A helical minibinder against an ArsR family transcriptional regulator

The target, an ArsR family transcriptional regulator from Desulfovibrionales, or possibly one domain of it, has the sequence: MSTFAQLVTEDRRLVILRVLSEDPGYATNTSLLHAALGTLGHNCTRDQVATDANWLQEQALVTVEPSGPVTLVRLTGRGEDVAAGRATVPGVRRPSPR

The starting binder, 90 residues long, has the sequence: SRKEAVLAIATEIVRKVAQLVVRRYRRSGGSISEAEVARMLEPAFKDAMDFLQETLEALGDPAGDAELIRRFRRTVRREFNDVIDRVRNR

The site centres on a helical stretch of the target from Ser31 to Leu40, bordered by acidic Glu22 and Asp23, basic Arg46, and the nonpolar pair Pro69 and Val70. The binder meets it with its first two helices. All structures and rankings here come from computation, and no statement about binding rests on experiment. Each step tests a binder substitution against the reference, the best design so far.

Step 1 is P43A, in the second helix, where Pro43 has no stable contact with the target. The variant ranks about level with the reference, and proline stays. Ala43 finds no partner either, and new packing of binder Met40 on target Thr39 brings no evident benefit.

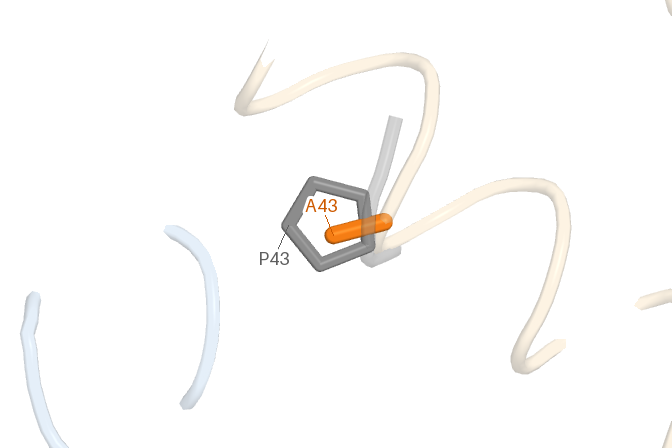
P43A, with the old side chain gray and the new one orange; target residues, blue in close-ups, are too distant to appear here. Throughout, dashed lines are the polar contacts of just the one model drawn; the text goes by what most predictions agree on, which may be fewer bonds.

Step 2, T55E, replaces a second-helix threonine that grazes target Pro69. The design ranks higher and becomes the reference. Glu55 also only brushes Pro69, but binder Leu20 now rests on target Leu40, and binder Met40 on target Thr39. The benefit may therefore be indirect, perhaps because glutamate suits a helix better than threonine does.

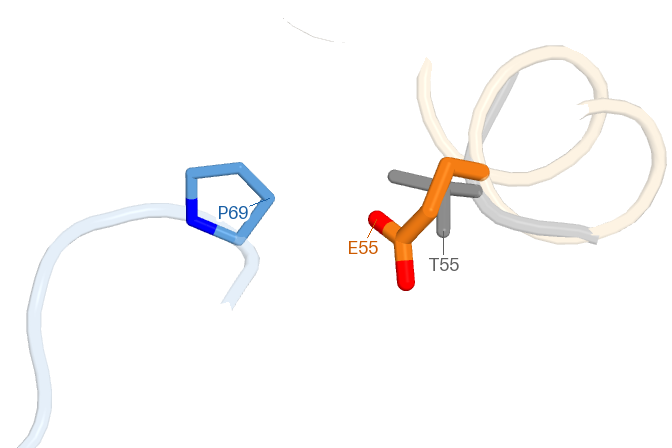
T55E beside target Pro69.

In step 3, F51S replaces a second-helix phenylalanine that lies against target Ser31 and Val70. The result ranks far lower, and no reliable binding arrangement is predicted. Small, polar serine probably cannot cover the surface that the ring buries.

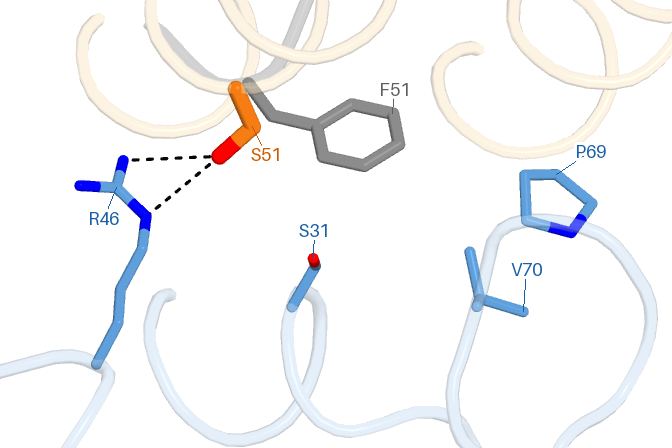
F51S with target Ser31, Arg46, Pro69 and Val70.

Step 4 makes K16I in the first helix, where Lys16 forms a salt bridge with target Asp23 and leans on target Leu32. This variant ranks far lower and cannot be placed confidently on the target. Isoleucine offers hydrocarbon but no charge, and so presumably leaves Asp23 without its partner.

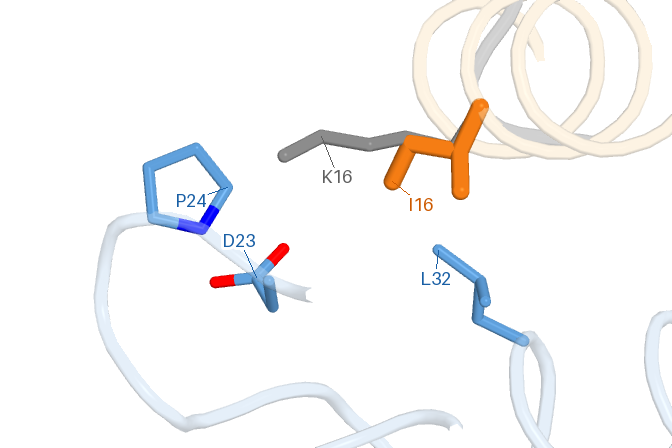
K16I laid onto the reference pose, with target Asp23, Pro24 and Leu32.

Further along that helix, Arg23 forms a salt bridge with target Glu22, and step 5 substitutes it with R23S. The design ranks lower. Ser23 keeps no steady hold on the target, most likely because it lacks both the reach and the charge.

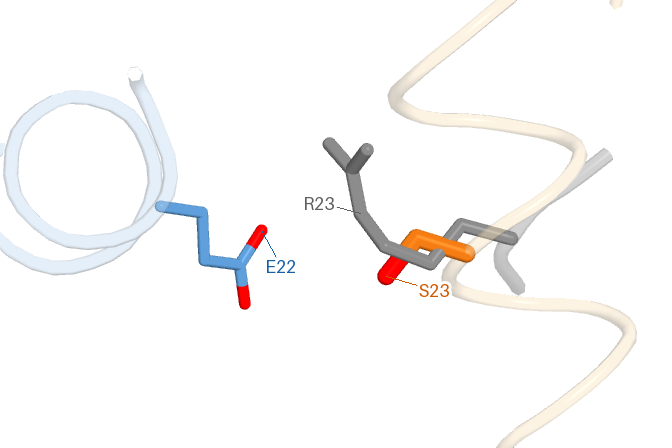
R23S beside target Glu22.

Step 6, F51V, returns to the ring that covers target Ser31 and Val70. Valine ranks far lower, leaving the binder's placement uncertain. Nonpolar character alone appears insufficient when the side chain is this short.

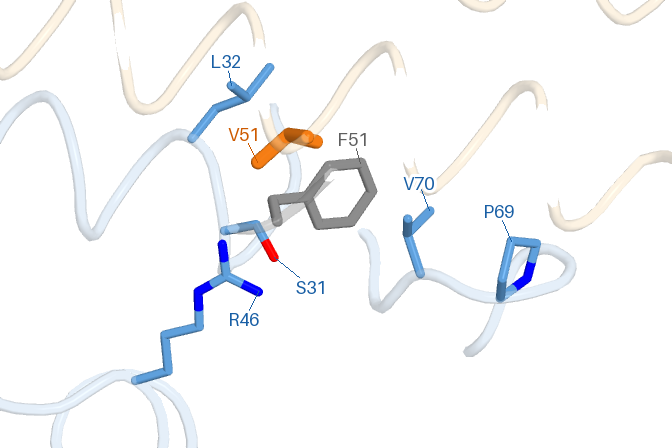
F51V with target Ser31, Leu32, Arg46, Pro69 and Val70.

Step 7 tries F51N at the same contact with target Ser31 and Val70. It ranks far lower and yields no dependable model of the complex. The amide is planar like the ring, but probably too small and polar to stand in for it.

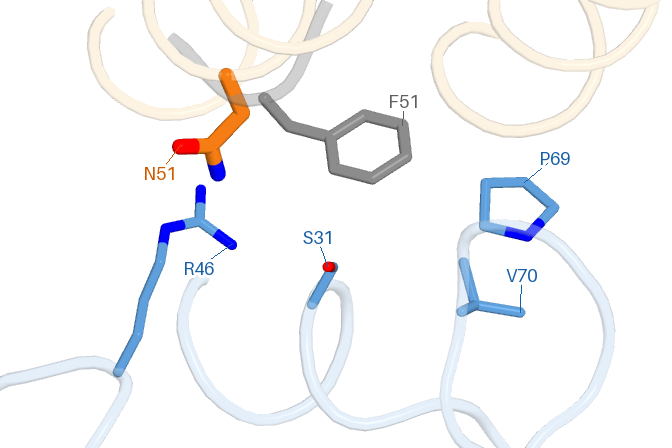
F51N laid onto the reference pose, with target Ser31, Arg46, Pro69 and Val70.

In step 8, R23H puts histidine in place of the arginine paired with target Glu22. The variant ranks lower. His23 makes no persistent contact, as might be expected of a shorter side chain that is mostly uncharged at neutral pH.

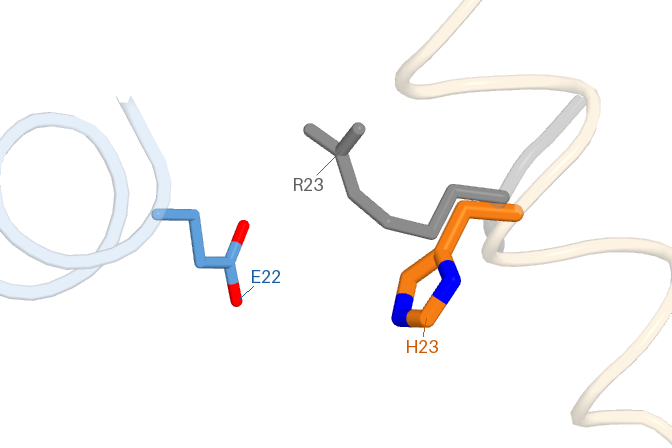
R23H beside target Glu22.

Step 9, I13V, trims one carbon from a first-helix residue seated on target Ser31 and Leu32. It ranks higher and joins T55E in the reference. Val13 keeps both contacts. Elsewhere, binder Phe51 gains target Pro69 and binder Met40 makes a backbone hydrogen bond to target Thr39, while binder Val21 loses its packing on that threonine. The smaller side chain may let the helices settle more favorably.

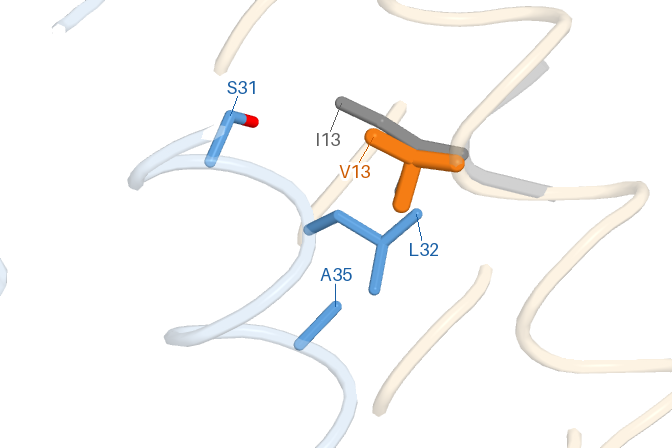
I13V with target Ser31, Leu32 and Ala35.

Step 10 is K16R, at the lysine that pairs with target Asp23 and touches target Leu32. Arginine ranks lower. It retains both interactions and adds packing against Asp23, so the contacts do not explain the drop. Possibly its broader head fits less well than lysine's compact one.

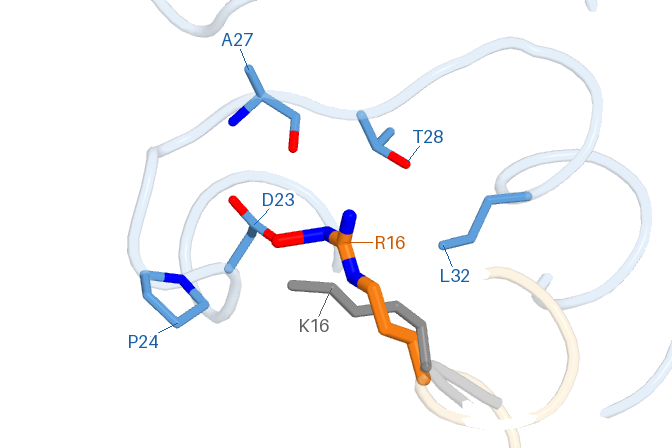
K16R with target Asp23, Pro24, Ala27, Thr28 and Leu32.

In step 11, V21D alters a first-helix valine that now only skims target Thr39. The design ranks far lower, with no trustworthy predicted pose. Even a marginal contact can be sensitive, here perhaps because the carboxylate would be partly cut off from water or would unsettle the binder's own fold.

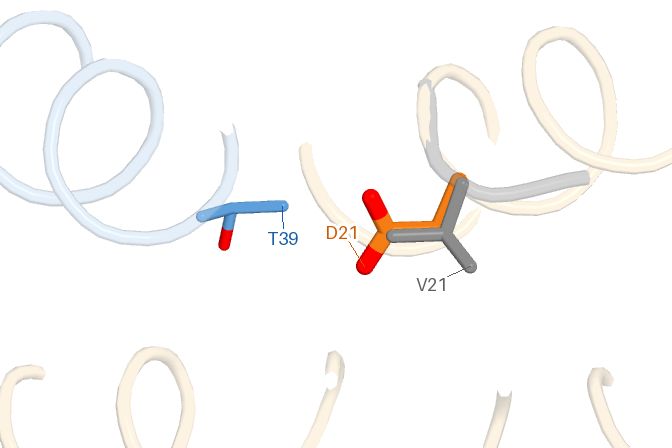
V21D laid onto the reference pose, beside target Thr39.

Step 12, R23Q, revisits the salt bridge to target Glu22. The substitution ranks lower, and Gln23 only just reaches the glutamate. Together with serine and histidine, it suggests that this position needs a positive charge on a long side chain.

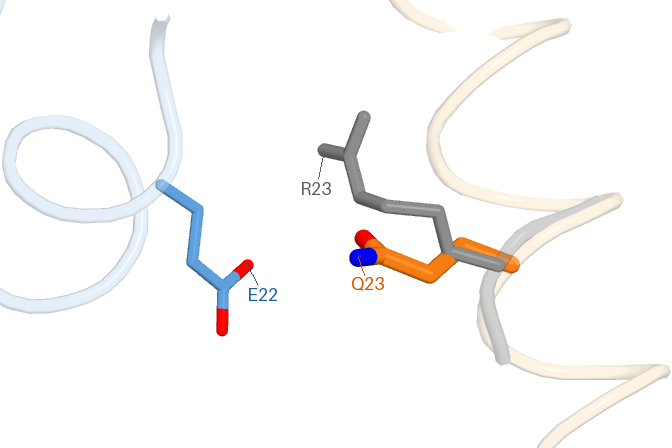
R23Q beside target Glu22.

Step 13 makes F51Q, with the ring now spanning target Ser31, Pro69 and Val70. Glutamine ranks far lower, and the binder finds no well-defined seat. A longer amide apparently still cannot replace a broad nonpolar face.

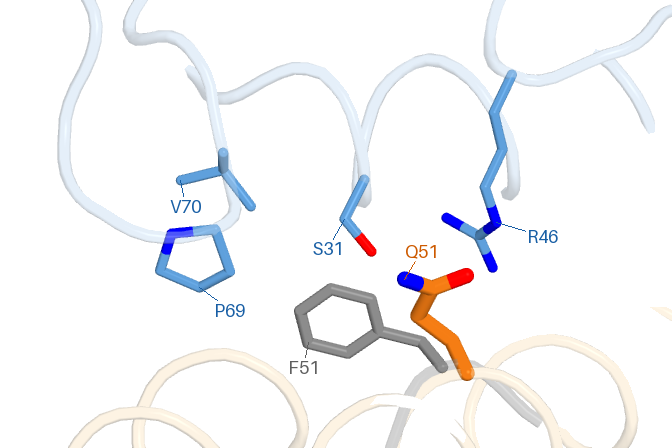
F51Q laid onto the reference pose, with target Ser31, Arg46, Pro69 and Val70.

Step 14 is D47S, in the second helix. Asp47 hydrogen-bonds to target His34 and to the backbone of target Ala35, rests against that alanine, and holds target Arg46 by a salt bridge and a backbone hydrogen bond. The variant ranks higher and is carried forward. Ser47 keeps only the His34 bond and the Ala35 packing. Binder Val21 regains target Thr39, while binder Leu20 leaves target Leu40 and binder Met40 loses its hydrogen bond to Thr39. A tally of contacts would not predict the gain; serine may supply the useful hydrogen bond without the cost of burying a charge.

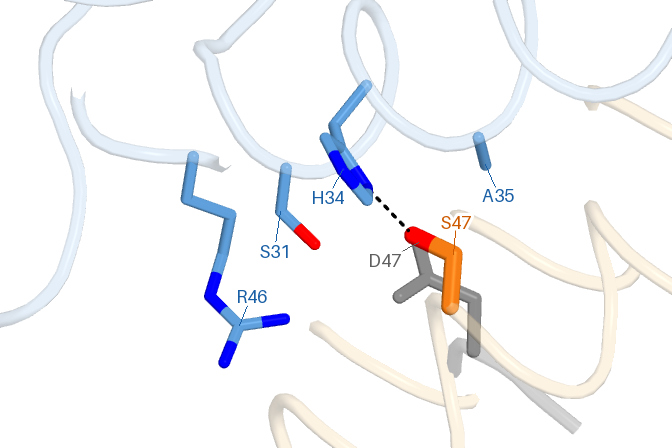
D47S with target Ser31, His34, Ala35 and Arg46.

Step 15, E55N, replaces a glutamate that by now sits against target Pro69. The ranking is essentially unchanged, and Glu55 is retained. Asn55 touches the proline only lightly, which suggests that neither close packing nor negative charge is essential here.

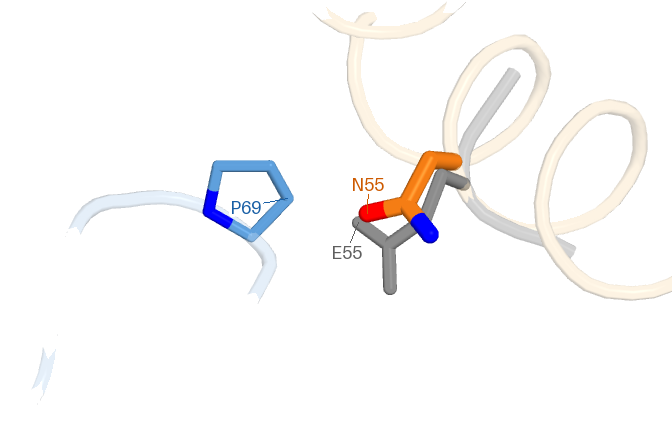
E55N beside target Pro69.

In step 16, V17Y changes the first-helix valine that faces target Ala35. Tyrosine ranks far lower, and no convincing complex emerges. Valine against alanine implies closely spaced helices, probably with no room for an aromatic ring.

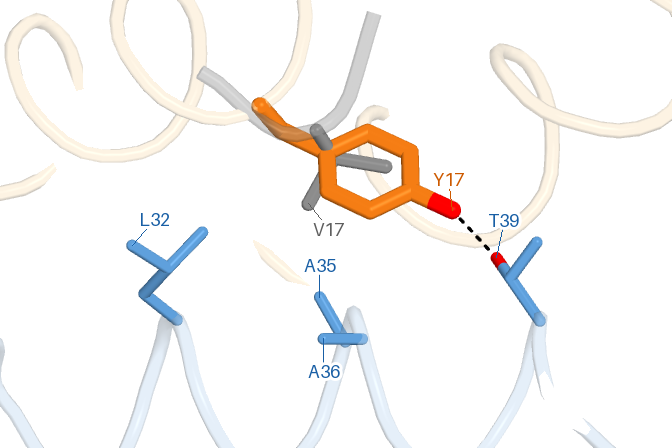
V17Y with target Leu32, Ala35, Ala36 and Thr39.

Step 17 makes V13L at the contact with target Ser31 and Leu32. The design ranks far lower, its position on the target unresolved. Since isoleucine is the same size as leucine and is tolerated, shape is the likely cause: leucine branches further from the backbone, where it may crowd the target.

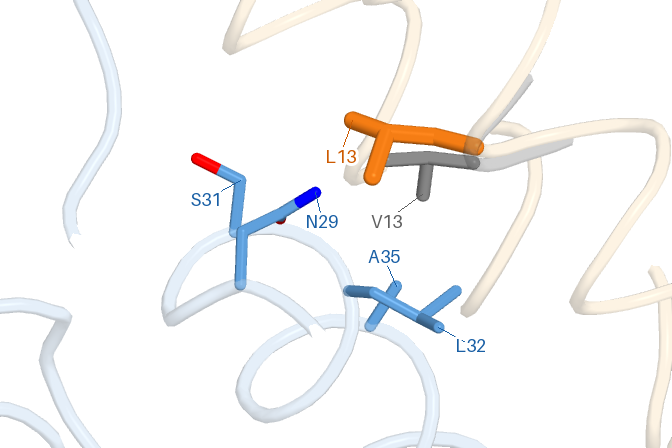
V13L with target Asn29, Ser31, Leu32 and Ala35.

Step 18, E55D, shortens the acidic side chain resting on target Pro69. It ranks far lower. Asp55 scarcely meets the proline, and binder Phe51 loses its contact there too. Length alone is an unlikely cause, since asparagine is tolerated; a charge held close to the backbone may disturb the neighboring ring's seating.

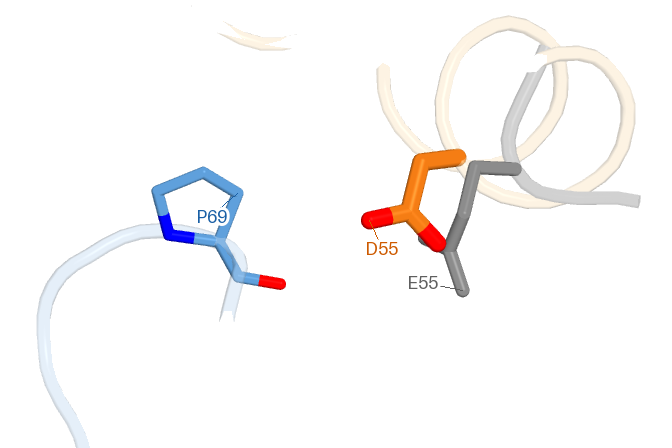
E55D beside target Pro69.

The best design overall carries I13V/D47S/T55E, ranks far higher than the start and has a confidently predicted interface. Its sequence is: SRKEAVLAIATEVVRKVAQLVVRRYRRSGGSISEAEVARMLEPAFKSAMDFLQEELEALGDPAGDAELIRRFRRTVRREFNDVIDRVRNR

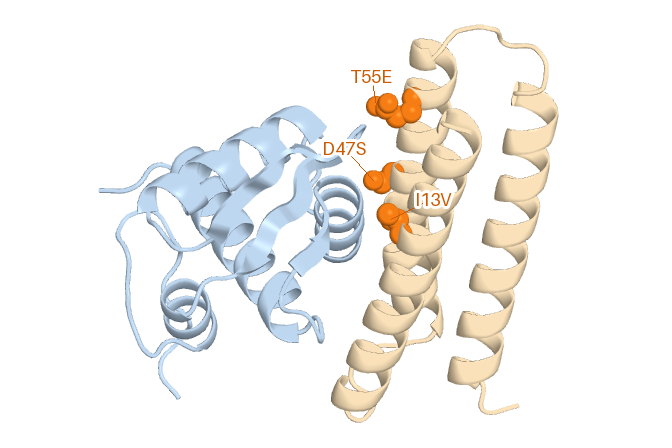
The final complex, with the target pale blue, the binder pale orange and the side chains that differ from the start as orange spheres.

Against this target, the predictions favor a closely fitted nonpolar core. Binder Phe51 covers target Ser31, Pro69 and Val70, and every smaller or more polar replacement tried ranks far lower. Compact valines suit binder positions 13, 17 and 21, which follow the target helix past Ser31, Leu32, Ala35 and Thr39. Leucine at 13, tyrosine at 17 and aspartate at 21 are to be avoided.

Around that core, the predictions favor lysine over arginine or isoleucine at binder position 16, opposite target Asp23. They also prefer arginine at 23, although its salt bridge to target Glu22 is not among the final model's contacts. A small hydrogen-bonding serine suits position 47, opposite target His34, with binder Glu54 pairing with target Arg46 in the final model. At position 55, beside target Pro69, glutamate or asparagine is favored and aspartate is best avoided.